User: An aspartate at the start of the target's first helix sits against this nanobody's CDR3 loop. What are the two proteins?

The target, a DUF3263 domain-containing protein: MLTDRDIHMLDFERRWWRDPSAKREAIRSEFGVSPVRYFQQLNNLISQPDALDYDPVLVRMLLRRRDG

The starting nanobody: QVQLVESGGGLVQAGGSLRLSCAASGRTDSLAGMGWFRQAQGKEREFVATIFWGSGYTYYTNSVKGRFTISRDDATNTVYLQMNSLKPEDTAIYYCAARVSRLAPYFRSASGYDYWGQGTQVTVSS

The predicted pose of the binder on its target:
Amino acid sequence: MLTDRDIHMLDFERRWWRDPSAKREAIRSEFGVSPVRYFQQLNNLISQPDALDYDPVLVRMLLRRRDG
Amino acid sequence: QVQLVESGGGLVQAGGSLRLSCAASGRTDSLAGMGWFRQAQGKEREFVATIFWGSGYTYYTNSVKGRFTISRDDATNTVYLQMNSLKPEDTAIYYCAARVSRLAPYFRSASGYDYWGQGTQVTVSS
């Protein structure tokens, strides 16, 4: 089952990020972790069946980027 | 230390509108988000809306989507709740809440919030 924080992490990835530096700063301010830790958490999250159920299109896209 | 002061509550007829305000003061540089909860007489305090500080992402409980809008003014550290198309079931004490923890797993639960205002009464008559 996804927490509110998990859901926000997926919603955050759905957002268009033009500037990578802005995304990294937003990660620190919104999630309280380094970008490296954030992406470790995201990688674990998108492997969960509940994440796929929440947003199949986004999660399949993220899985392709990670594996591909 | 963050202090929250709500205003804008009152009596309004069904179909009407109200705008609640919540001004934050003190150590506001560490805010992660602010939100609104409400408590009807005899019921548990329930989540209404929250806004992430910085990004502006918003979340709403289903019963208010399309009718309520949460917004913020960074210059004044103030959060607003615009409540349109009000219904008698919206009658409650509305509480402003602030969150400084970015690691808490739940932000649609009262346990995810660190500071609370005094509450402002909203009464919607039929």

Model: That aspartate is target Asp4, met by binder residues 105 to 108. The binder's CDR2 faces target His8, Asp11, Phe12, Arg15 and Glu30. Numbering is sequential along each chain, not by an antibody scheme. All structures and outcomes here are computed, and none is confirmed by experiment. Each round mutates the template, the best binder so far.

User: Which way do p.Ser55Asp, p.Tyr57Phe and p.Tyr59Val together shift affinity?

Model: Downward; predicted affinity drops sharply. In the template, Ser55 hydrogen-bonds to target Glu30, Tyr57 to the backbone of target Asp11, and Tyr59 to target His8 and Asp11. The variant has no reliable placement. It removes both tyrosine hydroxyls and puts an acid beside an acid, but the blame cannot be divided.

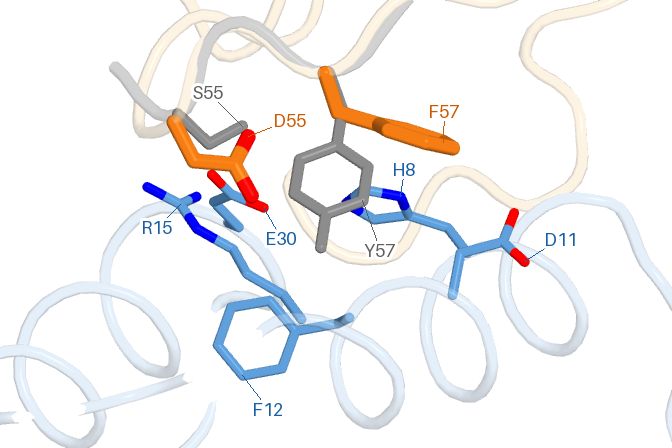
Mutations p.Tyr57Phe and p.Ser55Asp overlaid on the template's pose near target His8, Asp11 and Glu30, with old side chains gray, new ones orange and target residues blue. Throughout, dashed lines are the polar contacts of just the one model drawn; a bond that most other predictions lack is treated as absent in the text.

User: Do p.Ser55Asn, p.Pro105Ser and p.Arg108Thr cost us any binding?

Model: Yes, much of the predicted binding is lost, and the docking becomes uncertain. The template's Pro105 rests on target Thr3 and forms backbone hydrogen bonds with Asp4 and Arg5, while Arg108 makes a salt bridge with Asp4. Serine could loosen the loop, threonine lacks the charge, and asparagine may fit poorly by target Glu30.

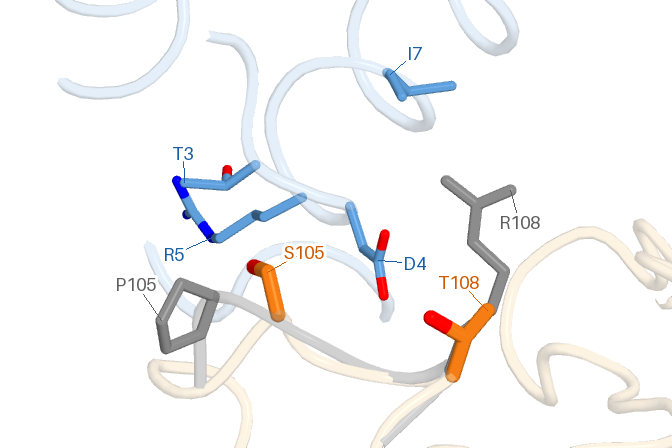
Mutations p.Pro105Ser and p.Arg108Thr overlaid on the template's pose near target Thr3, Asp4 and Arg5.

User: Does p.Arg102Glu weaken or strengthen the grip?

Model: Neither; the predicted grip is essentially unchanged, and the template stays. Glutamate loses the arginine's hydrogen bond to the backbone of target Ser29, but keeps the backbone bond to Arg5 and still lies against Glu30, Phe31 and Gly32. The charge at this CDR3 position seems to matter little.

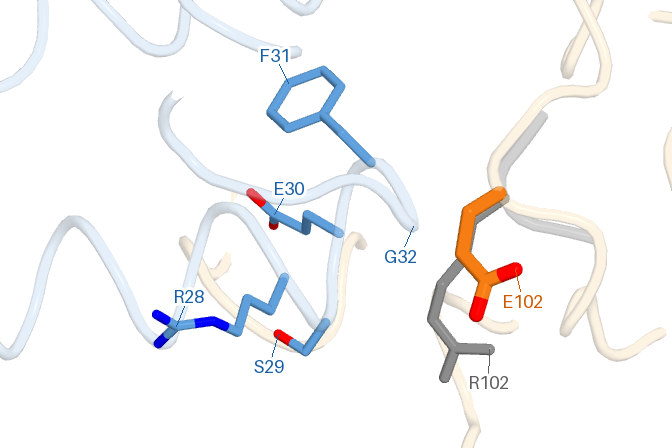
Mutation p.Arg102Glu beside target Ser29, Glu30, Phe31 and Gly32.

User: Would p.Phe107Arg strengthen the grip?

Model: No, it greatly weakens the modelled grip. Phe107 lays its ring against target Asp4 and His8, and its backbone hydrogen-bonds to Asp4. Arginine offers a complementary charge, yet no dependable complex emerges, which suggests that the flat, nonpolar ring matters more.

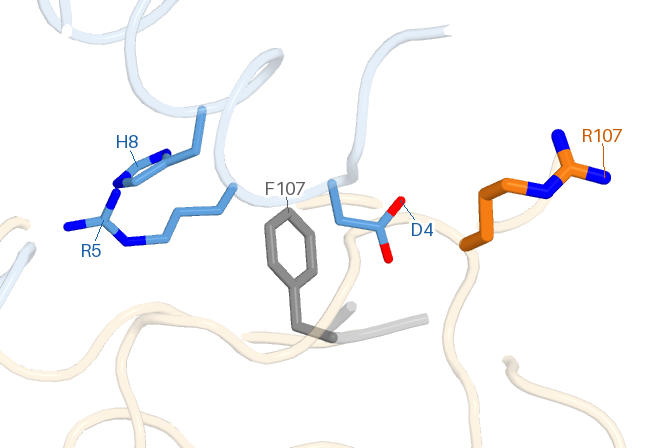
Mutation p.Phe107Arg overlaid on the template's pose near target Asp4, Arg5 and His8.

User: Is a variant with p.Ser55Asn, p.Ala104Gly and p.Pro105Leu likely to gain or lose affinity?

Model: Likely to lose a great deal, with no clear binding mode. Ala104 only grazes target Arg5, but glycine there and the loss of the proline ring may unsettle the backbone bonds to target Asp4 and Arg5. Asn55 is also present again, so no mutation is singled out.

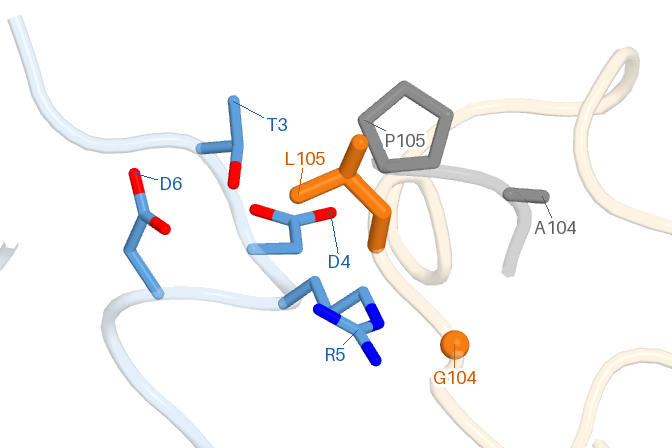
Mutations p.Pro105Leu and p.Ala104Gly overlaid on the template's pose near target Thr3, Asp4 and Arg5.

User: In which direction does p.Arg108Asp move affinity?

Model: Steeply downward, by prediction. Arg108 holds target Asp4 through both its backbone and a salt bridge. Aspartate would turn that attraction into repulsion, which probably explains why the variant finds no settled position.

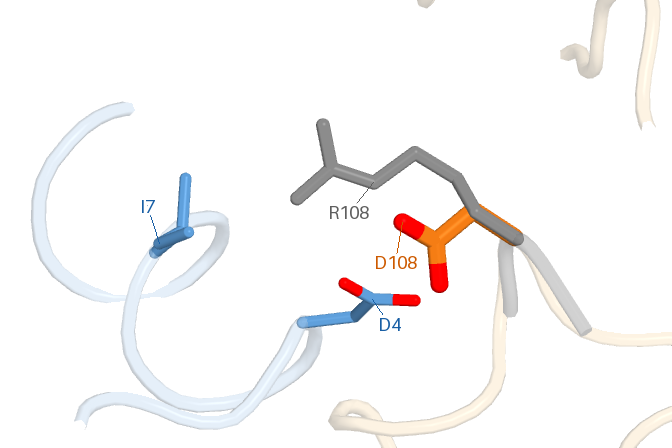
Mutation p.Arg108Asp overlaid on the template's pose near target Asp4 and Ile7.

User: Is there a binding cost to p.Phe107Pro?

Model: Yes, a heavy predicted one, and the placement is unreliable. Proline has no backbone NH to donate toward target Asp4 and no aromatic ring to cover His8. Since arginine keeps the NH and also fares badly, losing the ring may be the shared cause.

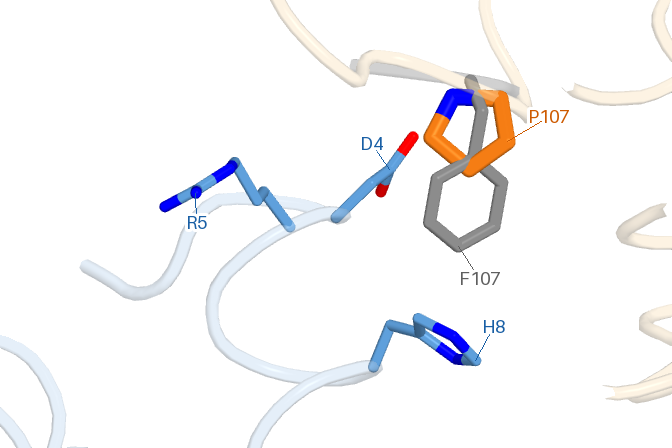
Mutation p.Phe107Pro overlaid on the template's pose near target Asp4, Arg5 and His8.

User: Does p.Ser55Gln loosen or tighten the hold?

Model: It loosens the computed hold considerably, leaving no trustworthy pose. Ser55 bonds to target Glu30 through both backbone and hydroxyl. Glutamine can hydrogen-bond too, but is probably too long for this close fit, a reading consistent with the variants carrying aspartate or asparagine.

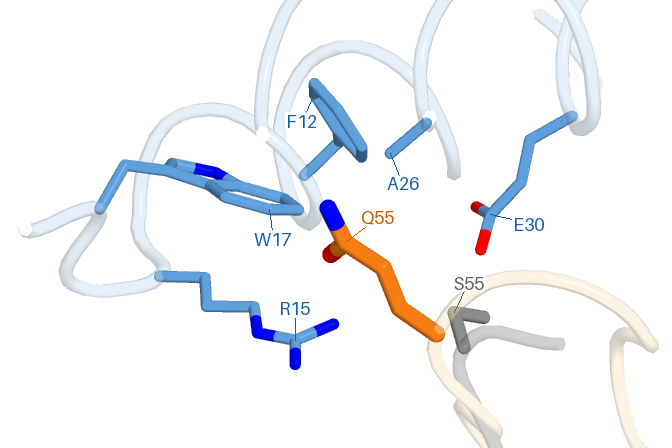
Mutation p.Ser55Gln overlaid on the template's pose near target Phe12, Arg15, Trp17 and Glu30.

User: Would p.Tyr59Asp, p.Tyr106Phe and p.Ser109Thr improve the grip?

Model: No, the predicted grip is far weaker and the docking doubtful. Aspartate gives up Tyr59's contacts with target His8 and Asp11 and brings a like charge toward the latter. The other mutations look milder, as Tyr106 leans on target Thr3 and Asp4 and Ser109 just brushes Asp4, but their effects are not separated.

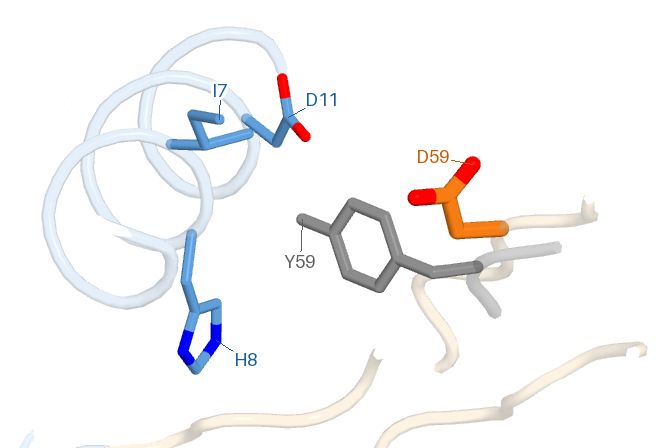
Mutation p.Tyr59Asp beside target Ile7, His8 and Asp11.

User: Should p.Tyr59Gly, p.Ala104Val and p.Tyr106Leu gain or lose affinity?

Model: They are expected to lose it by a wide margin, without a credible pose. Glycine leaves no side chain to reach target His8 and Asp11, leucine replaces the ring over Thr3 and Asp4, and valine adds bulk near Arg5. Any of these could contribute.

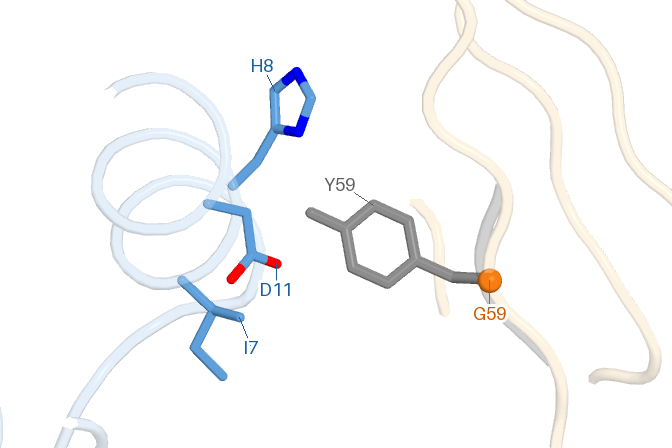
Mutation p.Tyr59Gly overlaid on the template's pose near target Ile7, His8 and Asp11.

User: Predict how p.Trp53Val shifts affinity.

Model: Upward; affinity likely rises, and this variant becomes the template. Neither side chain at this CDR2 position makes steady contact with the target, and Ser55 even loses its backbone bond to target Glu30. The contacts do not explain the gain, though a smaller residue may let the loop sit differently.

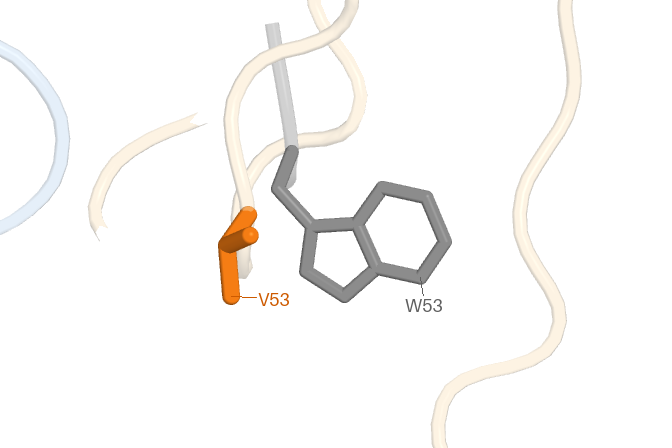
Mutation p.Trp53Val, with no target residue close enough to draw.

User: Does p.Tyr59Trp cost anything?

Model: Yes, predicted binding falls far below the new template's. Tyr59 hydrogen-bonds to target His8 and Asp11 and rests against His8, whereas the tryptophan variant cannot be placed with confidence. Aromatic character alone is apparently not enough; tyrosine's size and hydroxyl probably both count.

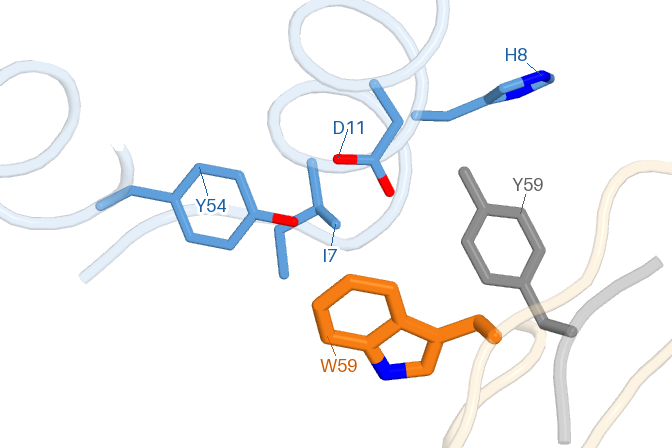
Mutation p.Tyr59Trp beside target Ile7, His8, Asp11 and Tyr54.

User: Do p.Gly54Gln, p.Tyr57Phe and p.Leu103Ala weaken or strengthen the grip?

Model: They strengthen it in the prediction, and all are carried forward. Gly54 has no steady contact, whereas Gln54 lies along target Glu25, Ala26 and Ser29 and makes a backbone bond to Glu30. The template's Tyr57 touches target His8 and Arg15; Phe57 adds Asp11 and Phe12. Position 103 stays at the fringe with either side chain.

Elsewhere, Ser55 gains contact with target Phe12 and Trp17 and a backbone bond to Arg15, while Arg102 loses its bonds to Arg5 and Ser29 and its contact with Gly32. The broader CDR2 footprint may explain the gain, though no single mutation can claim it. Phe57, also present in round one, is evidently acceptable in this setting.

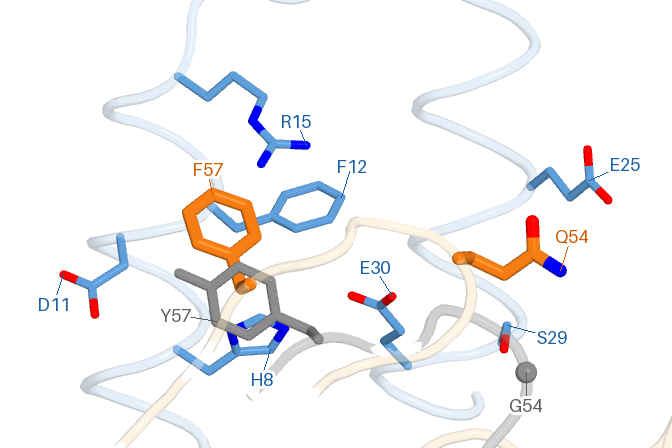
Mutations p.Tyr57Phe and p.Gly54Gln beside target His8, Phe12, Arg15, Ser29 and Glu30.

User: Would p.Phe52Tyr, p.Tyr59Trp and p.Phe107Trp tighten the hold?

Model: No, the modelled hold is much weaker, with no secure pose. In this template, Phe52 touches target His8 and Glu30, Tyr59 bonds to His8 and Asp11, and Phe107 sits on Asp4. Enlarging all three may crowd the interface, but Trp59 is already damaging alone, so little can be inferred about the others.

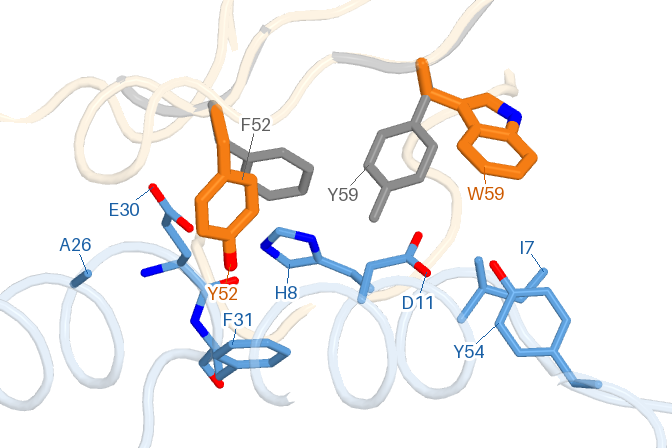
Mutations p.Tyr59Trp and p.Phe52Tyr overlaid on the template's pose near target His8, Asp11 and Glu30.

User: Is the p.Gly33Ser variant likely to gain or lose affinity?

Model: Likely to gain, and it becomes the template. This CDR1 position has no steady target contact before or after. However, Pro105 recovers its starting contact with target Thr3 and its backbone bonds to Asp4 and Arg5, while Gln54 loses touch with Glu25. Serine, less flexible than glycine, may help position CDR3 indirectly.

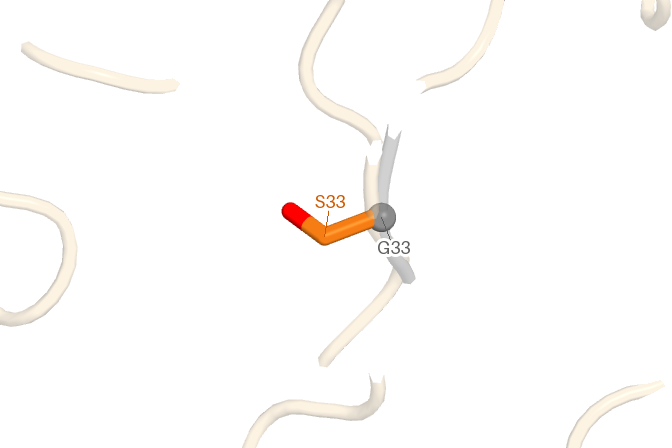
Mutation p.Gly33Ser, with no target residue near enough to show.

User: Which way do p.Phe52Asn, p.Val53Pro and p.Tyr59Leu move affinity?

Model: Downward; the predicted drop is large and the docking unresolved. Asparagine removes the ring against target His8 and Glu30, and leucine cannot make Tyr59's hydrogen bonds to His8 and Asp11. Val53 only skims Glu30, but proline could distort CDR2. Their individual shares are unknown.

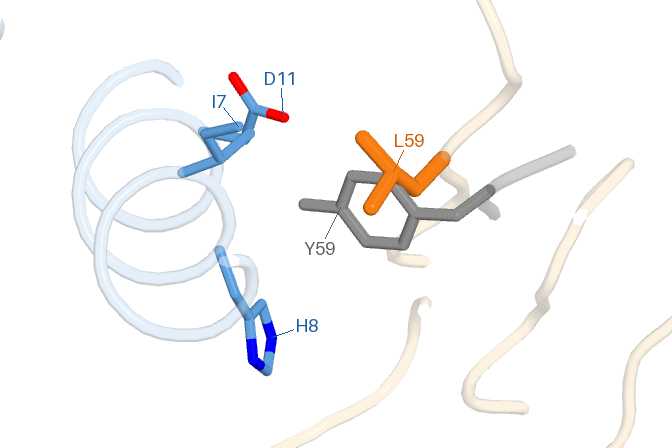
Mutation p.Tyr59Leu beside target Ile7, His8 and Asp11.

User: Which design is best overall, and what does this target want?

Model: The best carries p.Gly33Ser, p.Trp53Val, p.Gly54Gln, p.Tyr57Phe and p.Leu103Ala. Its predicted binding is far better than the starting nanobody's, and its interface is modelled with confidence.

Its sequence: QVQLVESGGGLVQAGGSLRLSCAASGRTDSLASMGWFRQAQGKEREFVATIFVQSGFTYYTNSVKGRFTISRDDATNTVYLQMNSLKPEDTAIYYCAARVSRAAPYFRSASGYDYWGQGTQVTVSS

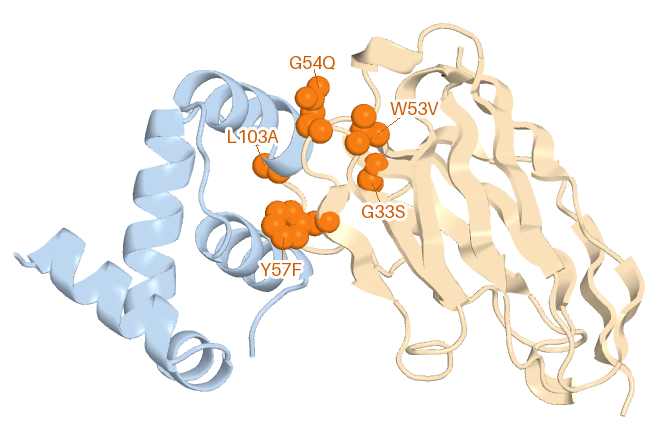
The whole final complex, with the target pale blue, the binder pale orange and side chains that differ from the start as orange spheres.

Around target Asp4, the predictions favor keeping binder Pro105, Tyr106, Phe107 and Arg108, which supply backbone hydrogen bonds, aromatic cover and a positive charge. The evidence is firmest for 107 and 108, each mutated alone. At target His8 and Asp11, they favor Tyr59 for its ring and hydroxyl, with Phe52 and Phe57 alongside. At target Glu30, they favor a small hydrogen-bonding Ser55, and the best design adds Gln54 beside it. Binder Ser101 also bonds to the backbone of target Arg28 and Ser29.

Away from the main contacts, they favor valine over tryptophan at binder position 53 and serine over glycine at 33, while 102 tolerates a charge reversal in the starting design. They argue against an acid at 108, losing the aromatic ring at 107, a longer side chain at 55, and every replacement tried for Tyr59.